Target, a cytidine deaminase from Protostomia: MGQEVPDDKTVQKLVHLSQEVRANAYCPYSQVQVGAALLCEDGTIYTGCNVENASYGLTICAERTAIVKAVSEGRRYFKAMAVASNMKDFTMPCGNCRQFILEFGPDIVVYAVGNSGQVLAKRVDELLPFAFTGSDLPAK

Starting binder, an 88-residue minibinder: GNKMKDRLIFVLVIAIAEMDGDFSYDFIKFGQKLLREVFVEGKDFSLDEFMEELKEFDEDGYKKAKELVDEFKKFDEDELKRLFYDLQ

A model of the two together, with the target as the first chain:
């Protein structure tokens, strides 16, 4: 059975939580605050915010923070994620986060939340048409 | 000039340098130390002073870093924030 899109009430909850959690971001270097709210298949929601590092490659984005919390608590089936930031023009997750989300399913819906509350919805596979997946690895 | 733009350039230079195999480990760690001193510990730096510290530490690394600075100066603040976000 394919993934169903969350109803409007659930989407608005994800949007709200993503906007609220971004205030907790640790972003002294960029001052770009990002929040994410991840909806699991069983209805559970995990939130995350970005945590920057001076060794910037160690930075973990809001999307990955939410996902690693969920997986650490035993949940690996995700329906949707809302992502919000304080950036003027930002709408969608970065390439690294798109690839990280894609690992858990190509049909996960991402709700990019604009700074004025506008929402753009896309499946993660629509964001990363050249994405590398585990199925691309040769069998041993 | 623009303190936010310069702030983003400070961090992008060291972040990209860390991803690039042509920079030494010691140069990268020195740059990261300077970043923490300025952005977390509140030491007062300008972009010019930041670059001079890098130059005094390792002139060859500085020359490579300056090329990155010159490239990033072509971007406006919103474009730099997008690049910065894309590195996460």
């Amino acid at each position: 059975m394919g993934q169903e899109v969350p109803d409007d009430k659930t989407v608005q909850k994800l949007v709200h939580l993503s906007q609220e959690v971004r205030a907790n971001a640790y972003c002294p270097y960029s001052q770009v605050q990002v929040g994410a709210a991840l909806l699991c298949e069983d209805g559970t929601i995990y939130t995350g915010c970005n945590v920057e590092n001076a060794s910037y490659g160690l930075t973990i984005c809001a999307e990955r923070t939410a996902i690693v919390k969920a997986v650490s608590e035993g949940r690996r089936y995700f329906k949707a994620m809302a992502v919000a930031s304080n950036m003027k023009d930002f709408t969608m997750p970065c390439g690294n986060c798109r690839q990280f989300i894609l690992e858990f399913g190509p049909d996960i819906v991402v709700y990019a939340v604009g700074n004025s509350g506008q929402v753009l919805a896309k499946r993660v596979d629509e964001l990363l048409p050249f994405a590398f997946t585990g199925s691309d690895l040769p069998a041993k | 000039g623009n303190k936010m733009k310069d702030r983003l350039i400070f961090v992008l230079v060291i972040a990209i340098a860390e991803m690039d195999g042509d920079f030494s480990y010691d140069f990268i760690k020195f740059g990261q130390k300077l970043l923490r001193e300025v952005f977390v510990e509140g030491k007062d730096f300008s972009l010019d002073e930041f670059m001079e510290e890098l130059k005094e530490f390792d002139e060859d690394g500085y020359k490579k870093a300056k090329e990155l600075v010159d490239e990033f100066k072509k971007f406006d603040e919103d474009e730099l924030k997008r690049l910065f976000y894309d590195l996460q």

Binder helices 1 and 2 lie against the target's P28–Q31 and A54–Y56 segments. Helix 5 and the terminal residue extend toward target C61, E63 and the M87–C94 loop. All structures and changes in binding described here are computed, not measured. Each candidate is compared with the parent sequence, the best design up to that point.

## Candidate 1: F84K, Q88R

Binder F84 rests on target S30 and Y56, while binder Q88 contacts target Y56, T59 and C61 and hydrogen-bonds through its backbone to R64. These changes are expected to weaken the complex greatly. No reliable bound arrangement emerges, so any explanation is tentative, but two positive charges may be poorly accommodated in this close-fitting region.

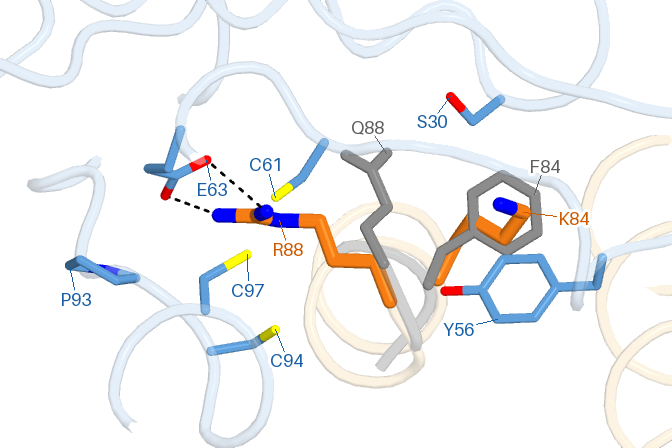
F84K and Q88R near target S30, Y56, C61 and E63, with old side chains gray, new ones orange and target residues blue. Here and below, any dashes link polar atoms that lie close in one sampled model; a bond that most other predictions lack is treated as absent in the text.

## Candidate 2: L35Q, D86V

L35, in binder helix 2, lies against target Y29, and binder D86 only grazes target C94. The predicted call is worse. Q35 keeps the Y29 contact and hydrogen-bonds to the target's A54 backbone, while V86 remains peripheral. A polar amide may suit the tyrosine ring less well than leucine, though neither change is isolated.

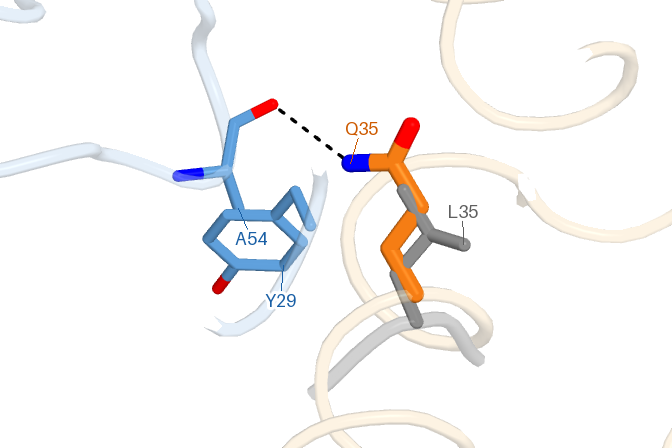
L35Q beside target Y29 and A54.

## Candidate 3: L87F, Q88E

Binder L87 and Q88 both touch target Y56. Given these changes, predicted binding drops. F87 retains that contact. E88 hydrogen-bonds to Y56 but loses target C61 and sits near target E52, suggesting that charge repulsion contributes.

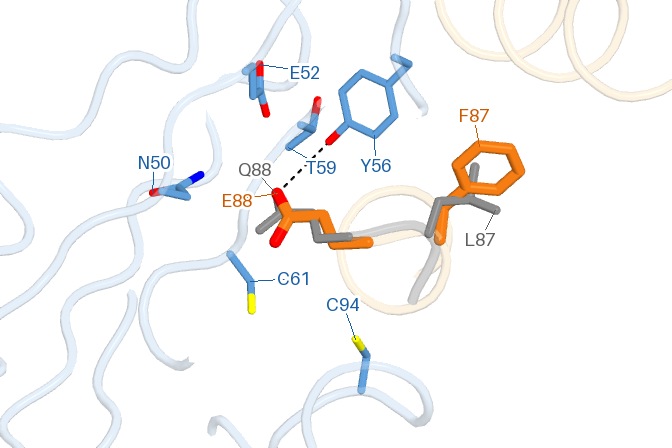
L87F and Q88E among target E52, Y56, T59 and C61.

## Candidate 4: V40L, F84Q, L87A

Binder V40 covers target P28 and Y29, and binder F84 and L87 flank target Y56. For modelled binding, the combination is detrimental. L40 keeps only P28, Q84 keeps only S30, and A87 meets Y56 through a backbone hydrogen bond. Reduced nonpolar coverage of both tyrosines is a likely cause.

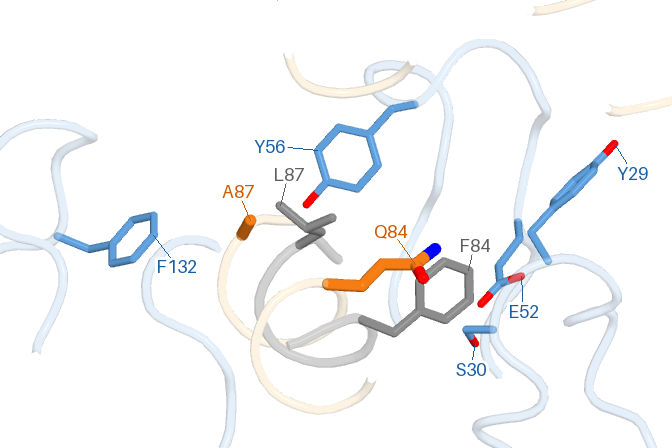
F84Q and L87A near target S30 and Y56.

## Candidate 5: R7S

R7, in binder helix 1, hydrogen-bonds to the backbone of target P28. With R7S in place, the binder plausibly binds about the same in the model. Serine makes no lasting contact, so the arginine's bond appears dispensable.

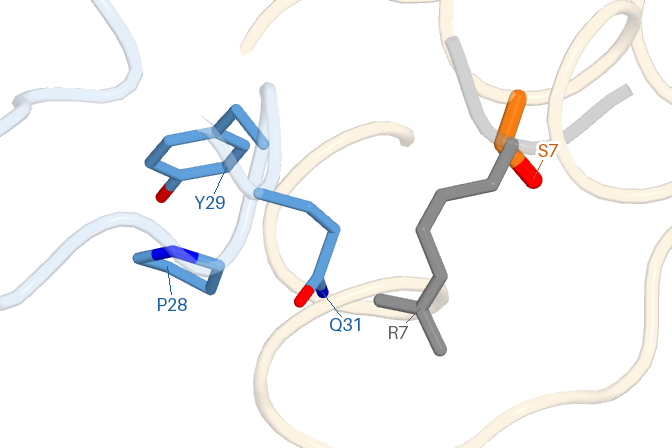
R7S near target P28, Y29 and Q31.

## Candidate 6: R7Q, E18R, R36I

Binder R7 bonds to target P28, E18 hydrogen-bonds to target S55, and R36 leans on target A54. The likely computed effect is much weaker binding. The complex cannot be modelled with confidence. Since position 7 tolerates serine, suspicion falls on the charge reversal at 18 or the branched residue at 36.

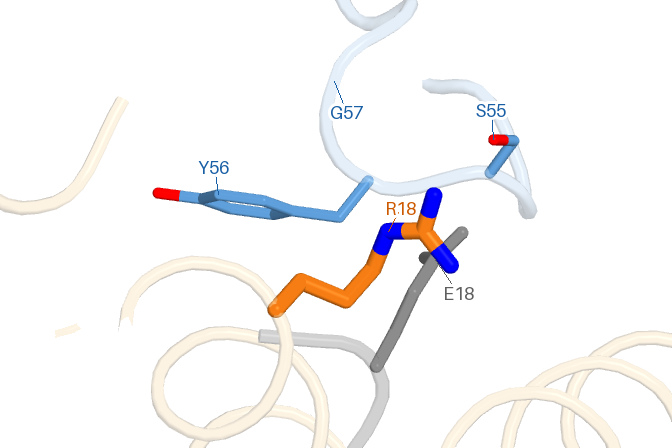
E18R near target S55, Y56 and G57.

## Candidate 7: V11I, A15V, F84I

Binder V11 touches target Y29, and binder A15 and F84 touch target Y56. These changes are expected to weaken the complex. All three positions keep their partners, but binder E18 loses its bond to target S55 and binder L87 loses Y56. The new β-branched side chains may shift the helices around that ring.

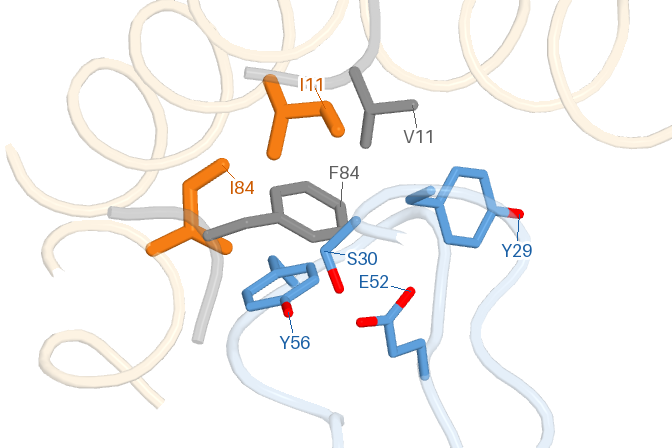
V11I and F84I around target Y29, S30 and Y56.

## Candidate 8: E18D, Q88F

Binder E18 bonds to target S55, and binder Q88 lies among target Y56, T59, C61 and R64. The predicted call is worse. The shorter D18 only skims target S55–G57, and F88 keeps Y56 and T59 without C61 or the R64 bond. Either loss could account for the result.

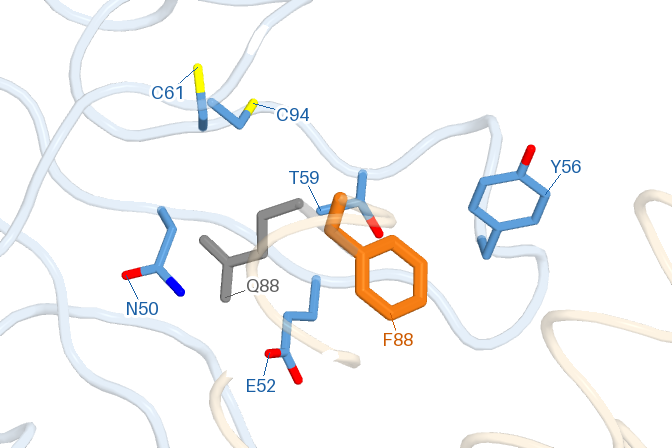
Q88F among target Y56, T59 and C61.

## Candidate 9: R7H, V11L, D78Y

Binder R7 and V11 meet target P28 and Y29, respectively, while D78 in helix 5 sits near the like-charged target D89. Predicted binding stays roughly level. Y78 hydrogen-bonds to D89 and contacts target K88, and L11 adds target S30. However, H7 disengages, and binder M4, L8 and R36 lose their contacts, so gains and losses may cancel.

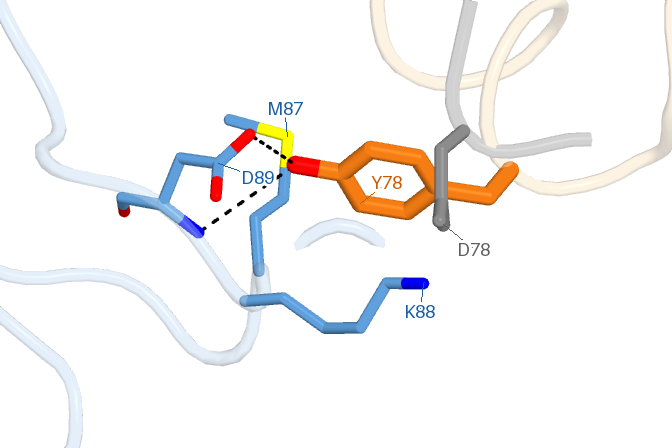
D78Y beside target M87, K88 and D89.

## Candidate 10: R7M, L8F, K29Y

Binder R7 bonds to target P28, L8 rests on target S30, and binder K29 brushes target S55. For modelled binding, this set is detrimental. F8 keeps S30, but neither M7 nor the binder's new Y29 engages, and binder M4, R36 and V40 lose contacts. The larger ring at position 8 may displace helix 1.

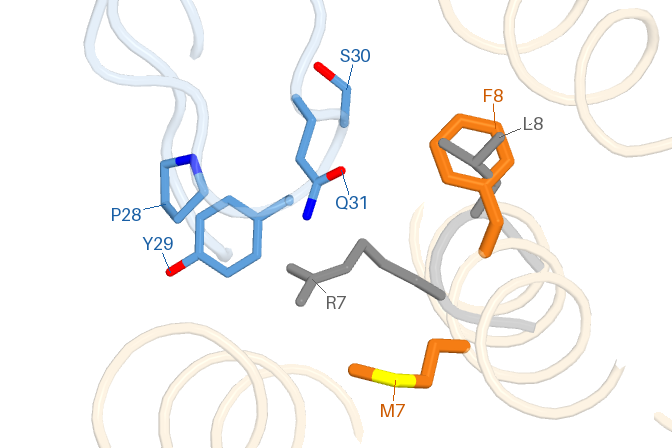
R7M and L8F along target P28–Q31.

## Candidate 11: L35M

Binder L35 contacts target Y29. With L35M in place, the binder plausibly binds better in the model. Methionine touches both Y29 and target A54, probably because its longer, flexible chain spans them while staying nonpolar. The gain comes despite loss of binder R7's bond to target P28. L35M enters the parent sequence.

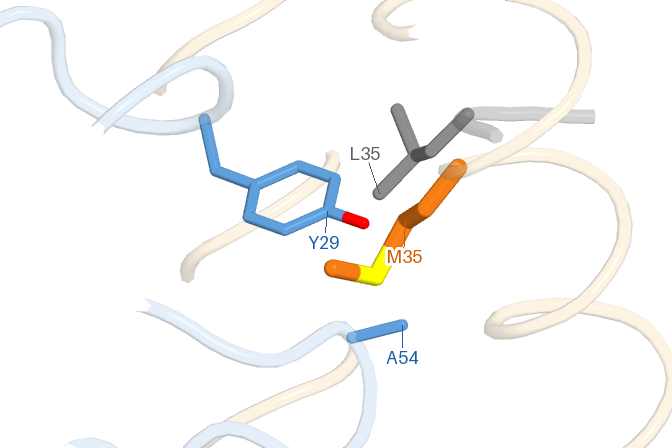
L35M beside target Y29 and A54.

## Candidate 12: L8T, L87W

Binder L8 lies on target S30, and binder L87 on target Y56. The likely computed effect is much weaker binding. T8 disengages and binder M4 loses target Q31, while W87 still touches Y56. A loosened helix 1 and an oversized indole could both contribute.

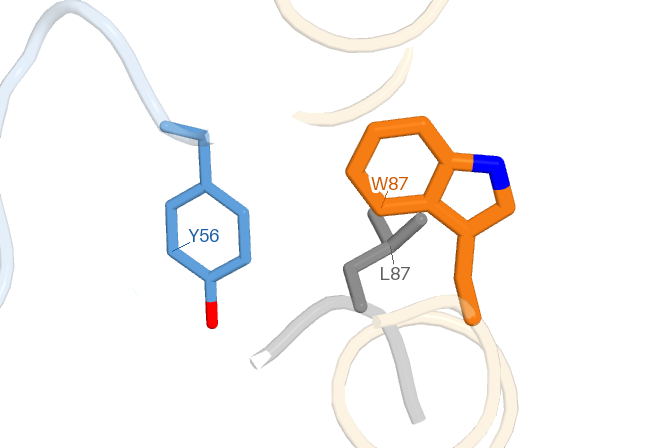
L87W beside target Y56.

## Candidate 13: V11I, V40S, E71R

Binder V11 touches target Y29, V40 now only skirts target Y26, P28 and Y29, and E71 has no persistent partner. These changes are expected to weaken the complex greatly. I11 keeps Y29, while S40 and R71 make only marginal contact. Binder F39 loses target P28 and binder Q32 loses target A54, hinting at a less settled helix 2, but the contacts hardly explain so large a decline.

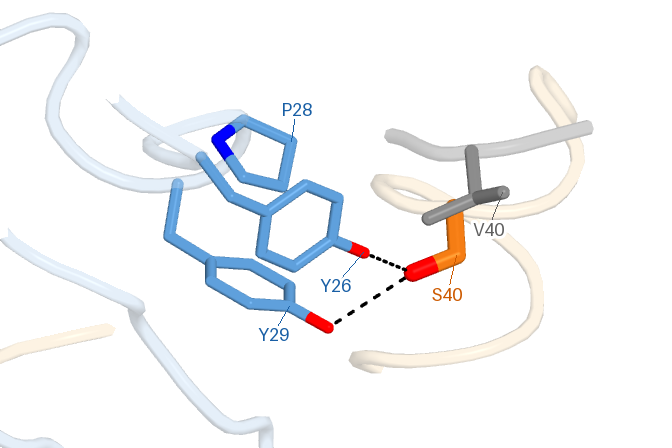
V40S near target Y26, P28 and Y29.

## Candidate 14: I16K, F84L

Binder I16 makes no sustained target contact, and F84 rests on target S30 and Y56. The predicted call is better. K16 stays out of the interface and L84 keeps both partners. Binder Q88 gives up target Y56 and R64 and forms a backbone bond to target N96. Leucine may fit here better than an aromatic, polar or β-branched residue, although an indirect effect of K16 cannot be excluded. Both changes enter the parent sequence.

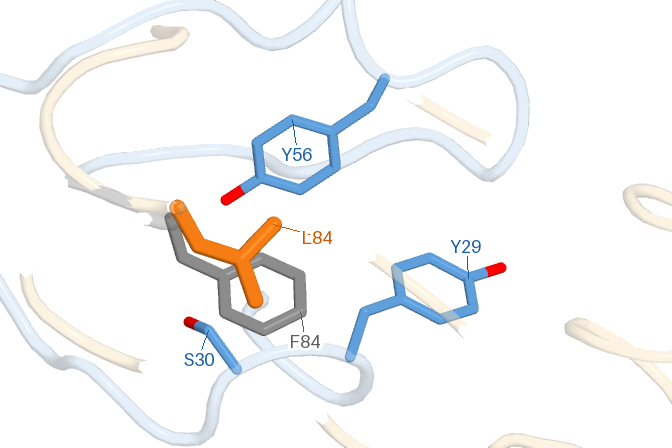
F84L near target Y29, S30 and Y56.

## Candidate 15: D78E

In the current parent sequence, binder D78 forms a salt bridge with target K88. Given D78E, predicted binding stays about level. E78 still touches K88 and exchanges the salt bridge for a hydrogen bond to its backbone, apparently an even trade. The change is not retained.

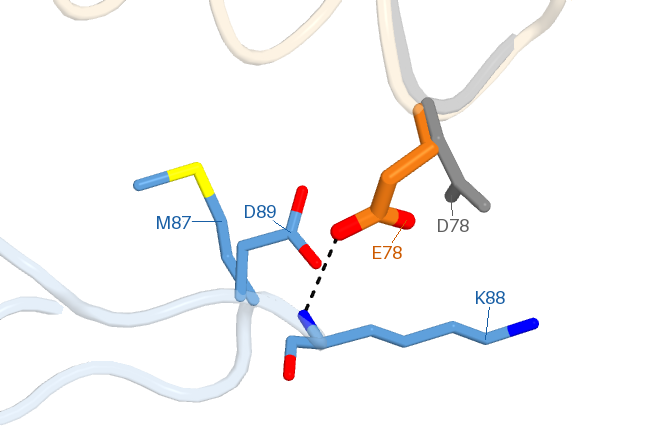
D78E beside target M87, K88 and D89.

## Candidate 16: G1S

G1, at the binder's N terminus, has no regular target partner. For modelled binding, G1S is essentially neutral. Serine likewise stays clear of the target, and the parent sequence stands.

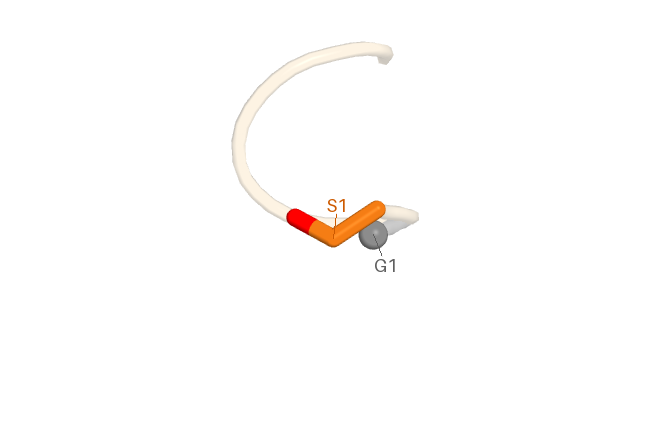
G1S, with no target residue close enough to draw.

## Candidate 17: G1S, F30E

Neither binder G1 nor F30, in helix 2, engages the target. With both changed, the binder plausibly binds about the same in the model. The new residues also remain outside the interface, which probably explains why the added charge is tolerated. Neither is retained.

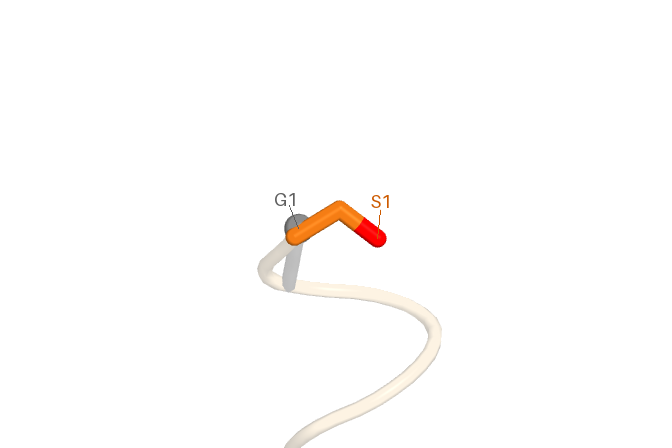
G1S, shown without any nearby target residues.

## Candidate 18: V11T, F50M, D78E

Binder V11 touches target Y29, F50 in helix 3 has no target partner, and D78 pairs with target K88. The likely computed effect is stronger binding. T11 hydrogen-bonds to the Y29 backbone and contacts both that residue and target Y56, while binder R7 regains its bond to target P28. M50 stays outside the interface, and E78 touches K88. Threonine offers a hydroxyl at roughly valine's size, making it a plausible contributor. D78E alone is predicted to be neutral, but a role for F50M remains open. All three changes are kept.

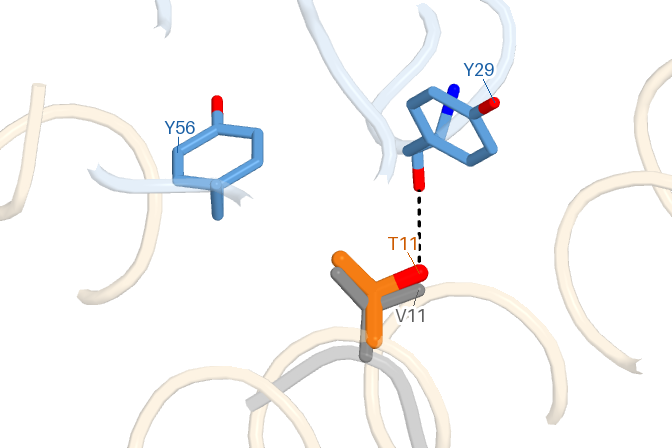
V11T beside target Y29 and Y56.

## What the predictions favor

Candidate 18 is the best design overall, carrying V11T, I16K, L35M, F50M, D78E and F84L. Its interface is modelled with confidence, and its predicted binding is far better than that of the starting binder.

Final sequence: GNKMKDRLIFTLVIAKAEMDGDFSYDFIKFGQKLMREVFVEGKDFSLDEMMEELKEFDEDGYKKAKELVDEFKKFDEEELKRLLYDLQ

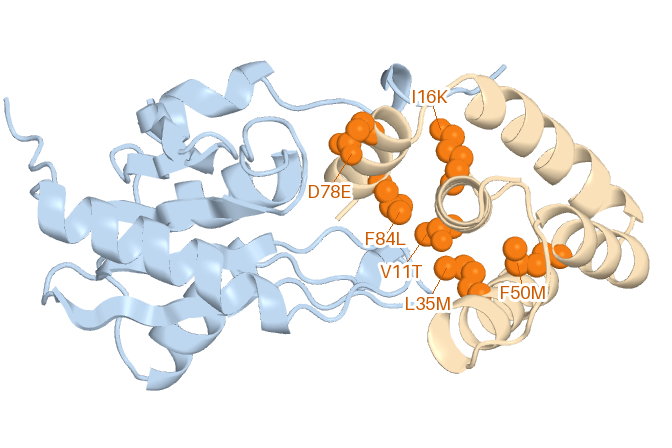
The final complex, with the target pale blue, the binder pale orange and side chains that differ from the start as orange spheres.

The predictions favor close, mostly nonpolar coverage of target Y29 and Y56. Around Y29, that means methionine at binder position 35, the one improvement isolated by a single change, alongside F39 and V40. Around Y56, it means a small residue at 15 and leucines at 84 and 87. Threonine at 11 reaches both tyrosines and adds a backbone hydrogen bond.

The best design also keeps binder L8 on target S30, a glutamate at 18 long enough to reach target S55, and a neutral glutamine at 88 beside target T59 and C61. Binder Y85 contacts target V34, M87, T91 and C94, but is never varied. Binder positions 1, 7, 30 and 78 tolerate at least some substitution.

Candidates predicted to bind less well carry charged or aromatic residues at 88, polar residues at 35, 40 or 84, isoleucine at 11 or 84, alanine or large rings at 87, or replacements of L8 or E18. These are best avoided, with the caveat that each appears only in combination with other changes.